Designing a helical minibinder against a Flavobacteriaceae DinB family protein

The site on this DinB family protein from Flavobacteriaceae posed a problem of mixed chemistry. Its largely helical surface set leucines, isoleucine and alanine among glutamates, lysines and arginine, so a binder had to cover nonpolar side chains while accommodating charges of both signs. All structures and outcomes here were computed, and none was measured.

Target sequence: MDSVFNIWKTNRRLHLKYLKNYNVKQLNTIPLGFNNNLIWNIGHIIVAQQALLYKTAGLEGYISDTMFNTYKPGTKPNREIQQEEIDELKILLLALVELTKVDYQNNLFSNFKPFKIETGFKLNTIEDAILFNNYHEAMHYGIIKSITNLI

Starting binder, 82 residues: MEEKKRALVEFFEAVLRIPESVRKEPGGEESYVLFLTVVLALGLAFLMRFPEYRSDPEFRRRMEEGREALERLLEEEEERER

Folding the sequences together gives this model.
């Protein structure tokens, strides 16, 4: 599991660079041909982590219902996200990985319920879910890179 | 309200001022990463309860300083594991 967490931490820092290097207008731009923007993809990986790992284990997690509803699957940008919220996402990107590492080491996920992703992935254990979460966040990193070619 | 914000800011400053010699003892860097993480999480929880402080300049500055410190530590950790 150490290498899974190391890859995850690196990927989160790569995502963080987009929040640092692009301004509010760029982060909120929905390019032609896309249904969302850079900031939505960043918020989405954060709420997806919490749903995949915490909600499936019957745990409350670390994000508000408002944030979950802003970025959950099936949503799209409907307002401009301001710098204050962007700064909070920067914190969440890093802090939530470290908190999950501690929670995993303390066996907090013992009630994890096996879950099947609609596309066919079977998540029988918390370790499966953390591994899948890396896959899912890498997919969104690719979407973000594609968006940056158009903003 | 202000006293709770001030207490959180002061605790944050104390964590940031922990000497390198203490942090480099066996287990010290992992503990320091955890302290920073917890303080940042408490700051965000504070904002969920008191959203009017989202725009407070002092609060925002301290949160940003903590995030930058955490980012540096994680980068240093990655470099050592190469």

The starting design faced the target mainly with its second and fourth helices. In each round, a script changed the incumbent, the best binder so far.

Round 1 tried F11A/E25R/R67F/L70Y. Binder F11 and E25 had no steady target contact. On helix 4, R67 lay against target K90, I91 and L94, near the like charges of K20 and K90, and L70 touched target L94. The variant was predicted to associate far less readily than the incumbent. It had no reliable pose, so the contacts could not single out a cause.

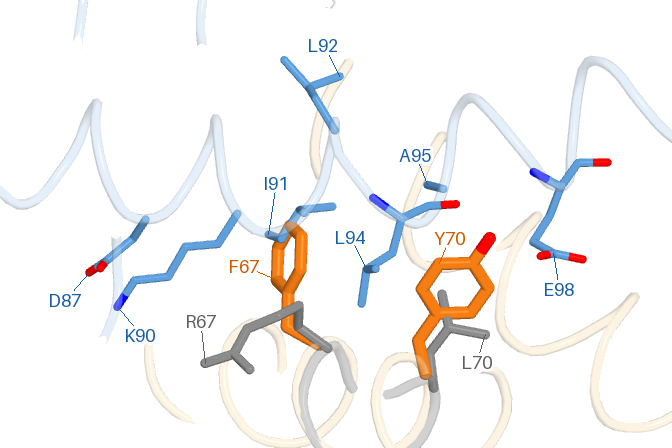
R67F/L70Y overlaid on the earlier pose near target K90, I91 and L94, with old side chains gray, new ones orange and target residues blue. In every panel, a dashed line is a polar contact in that particular model; a bond that most other predictions lack is treated as absent in the text.

Round 2 tried A41V/L44V/A45R/E77R. On helix 2, A41 grazed target L99, L44 rested on target E88, I91 and L92, and A45 made no steady contact. On helix 4, E77 formed a salt bridge with target K9. The set seemed to enhance predicted affinity and was carried forward. V41 packed against target L99, V44 kept the leucine's partners, and R45 hydrogen-bonded to the backbone of target Y62. R77 paired with target E98, despite the nearby positive K9 and K101. Redistributing bulk along helix 2 may have improved the fit, though no change was tested alone.

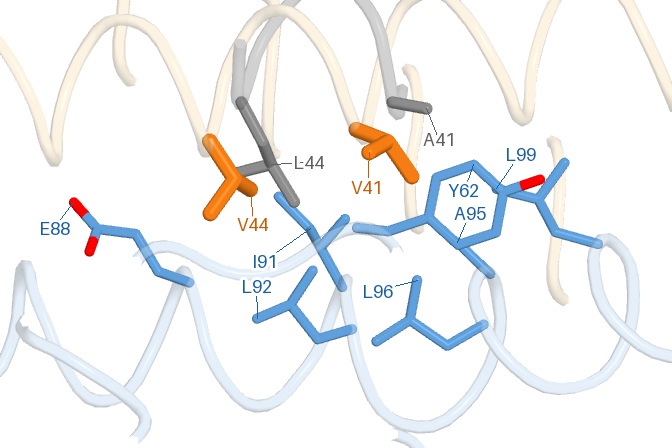
L44V/A41V beside target E88, I91, L92 and L99.

Round 3 tried R67E/R77M. Binder R67 touched target K90 and I91 near K20, and R77 held its salt bridge to target E98. Predicted affinity fell steeply, and the variant could not be placed with confidence. Methionine could not have kept the salt bridge, and glutamate may have suited the nonpolar surface around target I91 poorly.

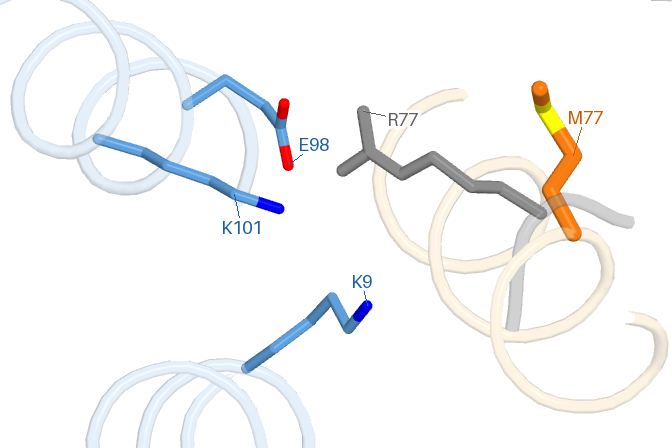
R77M overlaid on the earlier pose near target K9, E98 and K101.

Round 4 tried E71P. This helix 4 glutamate paired with target K20 and leaned on target L94. The modelled variant associated far less readily. P71 made no steady contact, the pose shifted, and binder R54 and R60 lost salt bridges to target E85 and E84, respectively. Proline lacks a backbone amide hydrogen, so it probably distorted the helix as well as removing the charge pair.

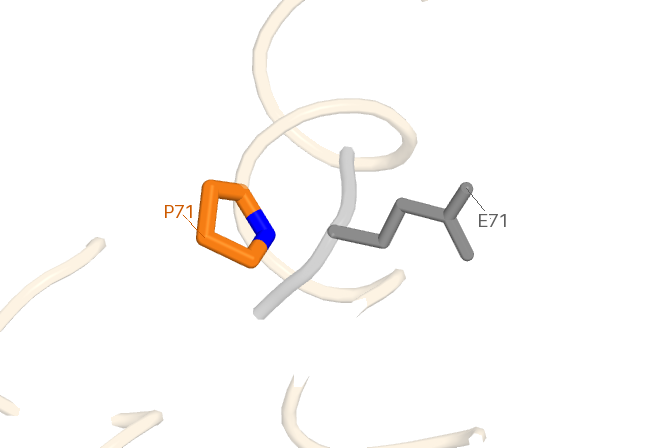
E71P with the old binder laid onto the new pose and no target residue near enough to draw.

Round 5 tried T37S/R67F. T37, on helix 2, sat against target A95 and L99, while R67 still lay on target K90 and I91 near K20. The pair appeared to raise computed affinity and joined the incumbent. S37 kept the threonine's partners, and F67 spread across target L16, K90, I91 and L94. The ring plausibly covered more nonpolar surface while removing a repulsion between positive charges, though its effect was not separated from that of T37S. R67F had also been in round 1, so it was evidently tolerated in some combinations.

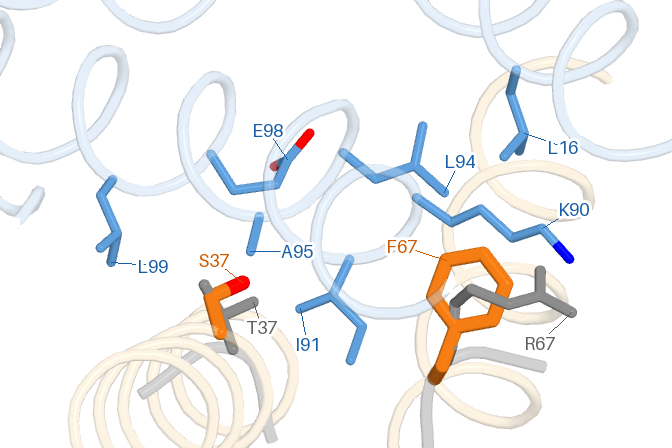
R67F/T37S beside target L16, K90, I91, L94, A95 and L99.

Round 6 tried L34F/V44L/R60F/E75D. On helix 2, L34 touched target V102, and V44 touched target E88, I91 and L92. On helix 4, R60 and E75 formed salt bridges with target D87 and R13, respectively. Predicted affinity dropped sharply. F34 additionally reached target L99, and L44 and D75 kept their partners, but F60 made no steady contact and binder L47 came off target E88. The lost charge pair or the extra bulk on helix 2 could have been responsible.

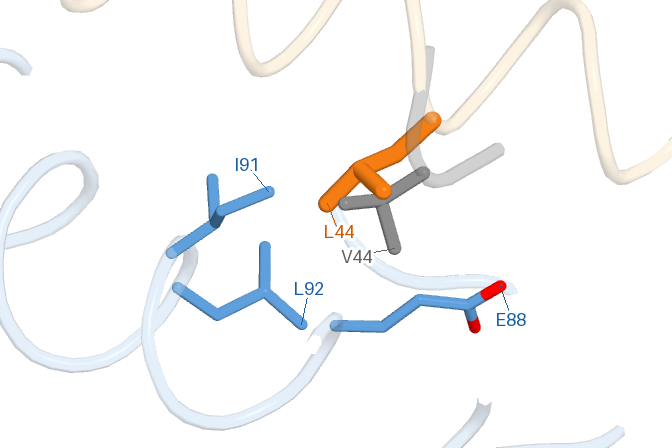
V44L beside target E88, I91 and L92.

Round 7 tried V15L, at a helix 1 position with no steady target contact. The variant was predicted to associate more readily and became the incumbent. L15 made no steady contact either, so the interface offered no explanation. Leucine favors helices more than valine does and may have steadied the binder's own fold.

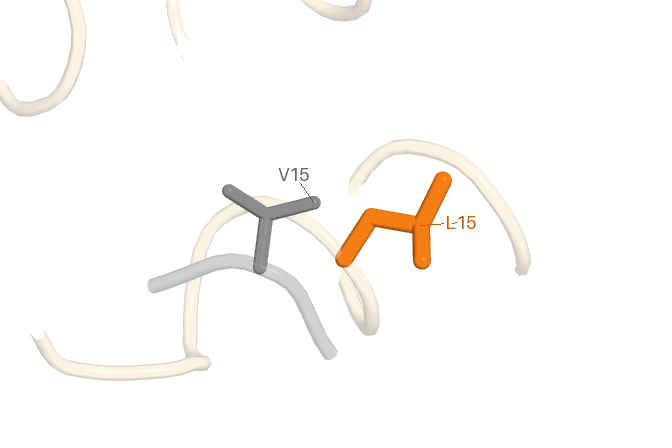
V15L with the old binder laid onto the new pose and no target residue within drawing range.

Round 8 tried E64L, replacing a helix 4 glutamate that had no lasting contact with the target. The change seemed to diminish predicted affinity. L64 did reach target D87, but a leucine beside a carboxylate cannot replace the water it displaces, which may explain why the added contact did not help.

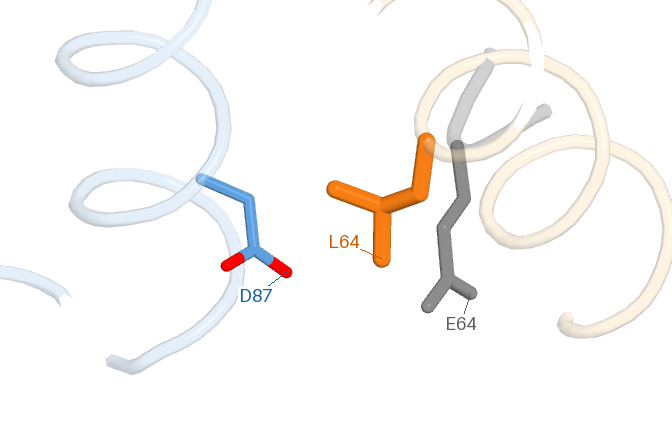
E64L beside target D87.

Round 9 tried F35A/L70Y. F35, on helix 2, had no steady target contact, and L70 now rested on target A95. Predicted affinity went down by a wide margin. Y70 touched target L94 as well as A95, A35 stayed out of the interface, and binder S37 lost target A95. Either the tyrosine disturbed its neighbors or removing the phenylalanine weakened the binder's internal packing.

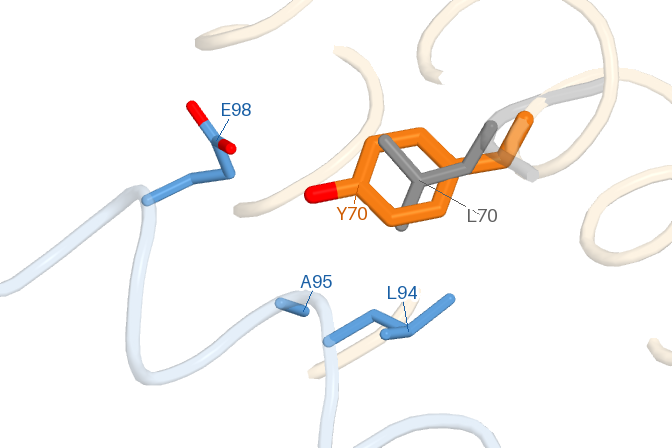
L70Y beside target L94, A95 and E98.

Round 10 tried L34P/S37F/E71Q/R77Q. Binder L34 touched target V102, S37 touched target A95 and L99, and E71 and R77 paired with target K20 and E98, respectively. E71 also leaned on target L94. The variant was expected to associate far less readily, and no dependable pose emerged. A proline within helix 2, a large ring in place of serine and the neutralized salt bridges were all plausible causes.

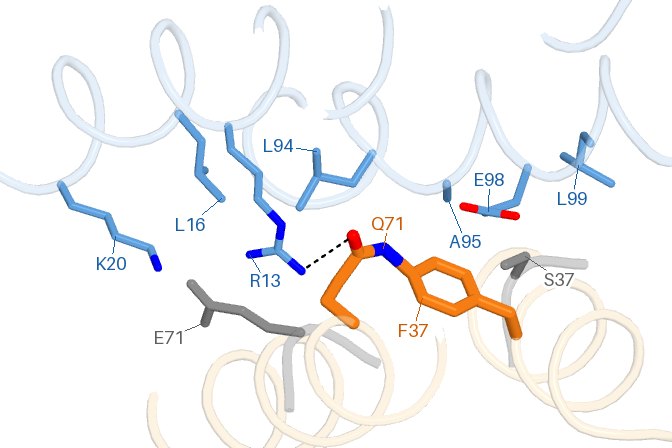
E71Q/S37F with target K20, L94, A95 and L99.

Round 11 tried L47I/L70Y. L47, on helix 2, lay against target E88, and L70 against target A95. The pair appeared to reduce modelled affinity greatly. I47 still touched target E88, and Y70 again reached target L94 and A95, but binder R54 lost its salt bridge to target E85 and E71 came off target L94. Isoleucine branches next to the backbone and may have fitted the helix less well, although the tyrosine remained a suspect.

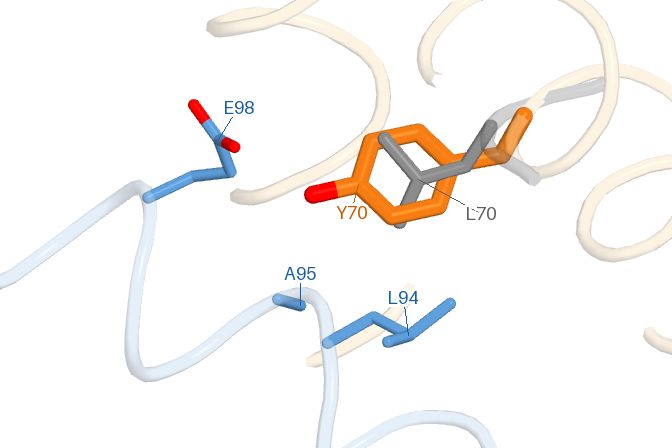
L70Y in the L47I/L70Y variant, near target L94, A95 and E98.

Round 12 tried V41A/R54L. Binder V41 packed against target L96 and L99, while R54, on helix 3, lay along target E84 and E85 and formed salt bridges with E85 and E88. Predicted affinity fell a long way, leaving no trustworthy pose. Alanine would have covered less of the leucines, and L54 offered the acidic cluster no countercharge, so either could have mattered.

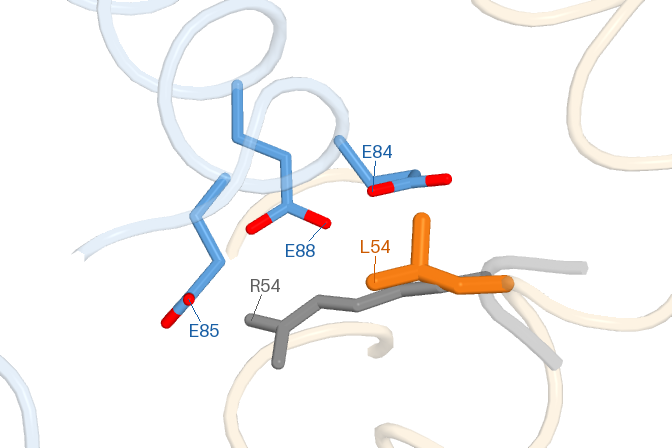
R54L overlaid on the earlier pose near target E84, E85 and E88.

Round 13 tried R23A/L70Y. R23 sat in a binder loop without steady target contact, and L70 touched target A95. The variant was predicted to associate about as readily as the incumbent, which was retained. A23 made no contact, and Y70 again added target L94, while binder V33, S37 and E71 lost packing contacts. Tyrosine therefore seemed tolerable here. Unless R23A was compensating for it, the losses in rounds 9 and 11 more likely came from F35A and L47I.

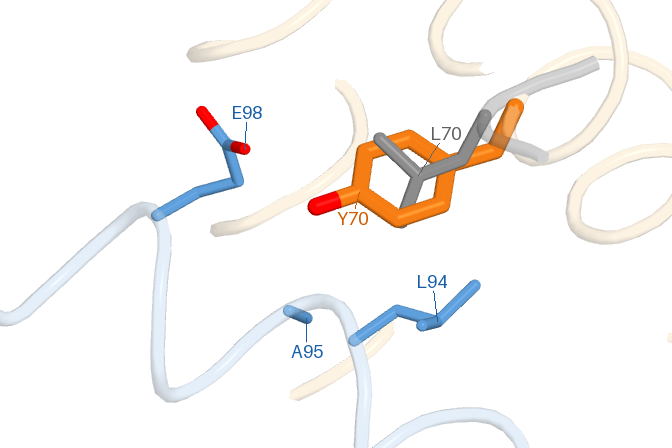
L70Y in the R23A/L70Y variant, near target L94, A95 and E98.

Round 14 tried M48G, at a helix 2 methionine that touched target M67. The change seemed to lower computed affinity. G48 made no steady contact, so the cost probably reflected lost methionine packing, perhaps together with glycine's tendency to loosen a helix.

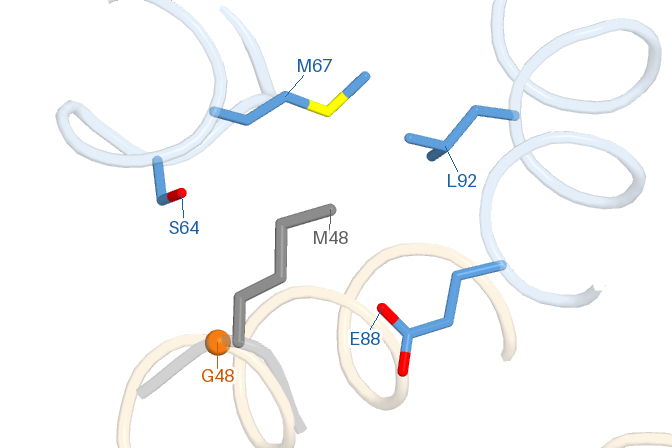
M48G near target S64, M67, E88 and L92.

Round 15 tried R54T/F67S/E78P/E81I. Binder R54 engaged target E84, E85 and E88, and F67 covered target L16, K90, I91 and L94. Near the end of helix 4, E78 paired with target R13 and E81 brushed target N6. Predicted affinity went down markedly. T54 lost its contacts, S67 kept only target I91, P78 just grazed target N6 and K9, and binder R77 lost its bridge to target E98. I81 settled against target M1, D2, F5, K101, Y104 and Q105, but this new patch apparently could not make up for the lost charge pairs and aromatic packing.

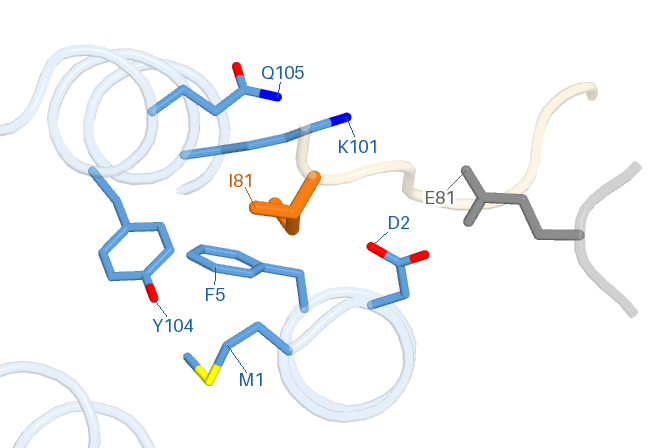
E81I with the old binder laid onto the new pose, near target M1, D2, F5, K101, Y104 and Q105.

Round 16 tried G28F/F46L, both at helix 2 positions without steady target contact. The modelled variant associated less readily. Neither new residue engaged the target, although binder R45 gained packing against target I63 and S64. The contacts did not account for the decline, which may have arisen within the binder's fold.

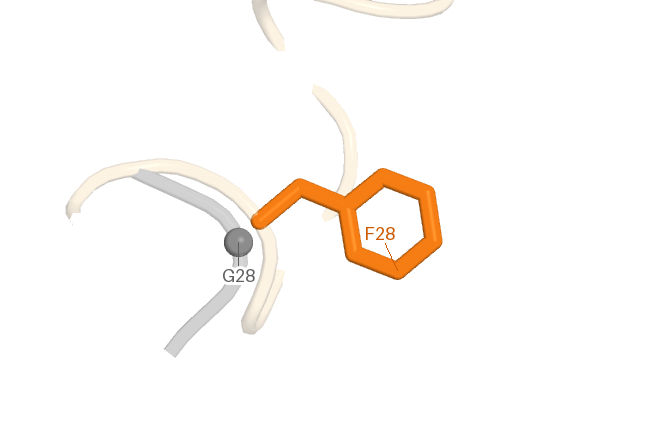
G28F, with no target residue close enough to show.

Round 17 tried L47I/E71L. Binder L47 touched target E88, and E71 paired with target K20 while leaning on target L94. The pair seemed to diminish predicted affinity severely. L71 packed against target L16 and L94 but gave up the salt bridge, I47 made no steady contact, and binder M48 lost target M67. The missing charge may have mattered, and the result also strengthened the suspicion against L47I.

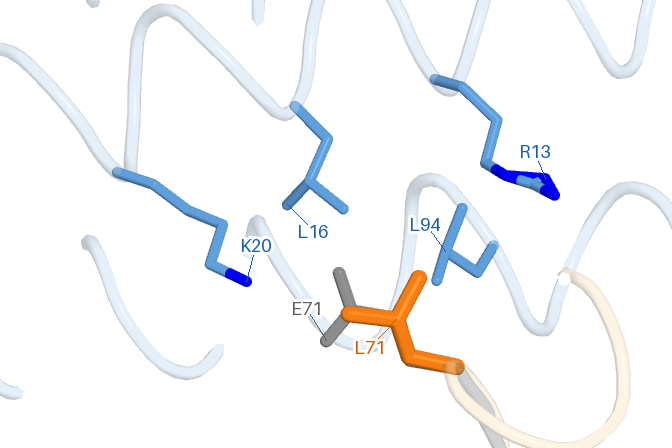
E71L beside target R13, L16, K20 and L94.

The best design overall was the incumbent from round 7, carrying V15L/T37S/A41V/L44V/A45R/R67F/E77R. It had a confidently modelled interface and was predicted to bind far better than the start.

Final binder: MEEKKRALVEFFEALLRIPESVRKEPGGEESYVLFLSVVLVLGVRFLMRFPEYRSDPEFRRRMEEGFEALERLLEEREERER

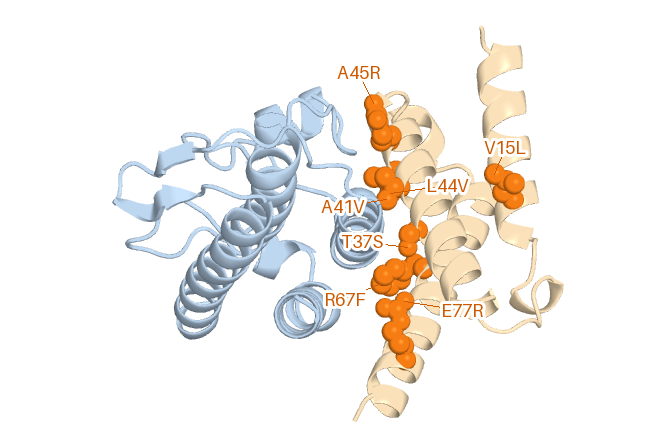
The whole final complex, with the target pale blue, the binder pale orange and side chains that differ from the start as orange spheres.

The predictions favored a nonpolar center built on the target helix running from I91 to V102. Binder helix 2 met it with compact residues, S37, V41 and V44, supported by L34 and L40, while L47 and M48 reached target E88 and M67. On helix 4, the favored design placed an aromatic ring at 67 over target L16, I91 and L94, with leucines at 70 and 74. Around that center, the predictions favored complementary charges: arginine at binder 54 for target E85 and E88, arginine at 77 for target E98, and glutamates at 71 and 78 for target K20 and R13. Most of these preferences were inferred from combined changes.

Single changes supported leucine over valine at binder 15, away from the interface, and argued against proline at 71, glycine at 48 and leucine at 64. Combined changes counted less directly against isoleucine at 47, stripping the ring from 35 and enlarging the compact helix 2 residues. Variants that gained nonpolar contacts while giving up a salt bridge to target K20, D87 or R13 were all predicted to bind worse, so the predictions favored covering the nonpolar center with its charged rim still paired.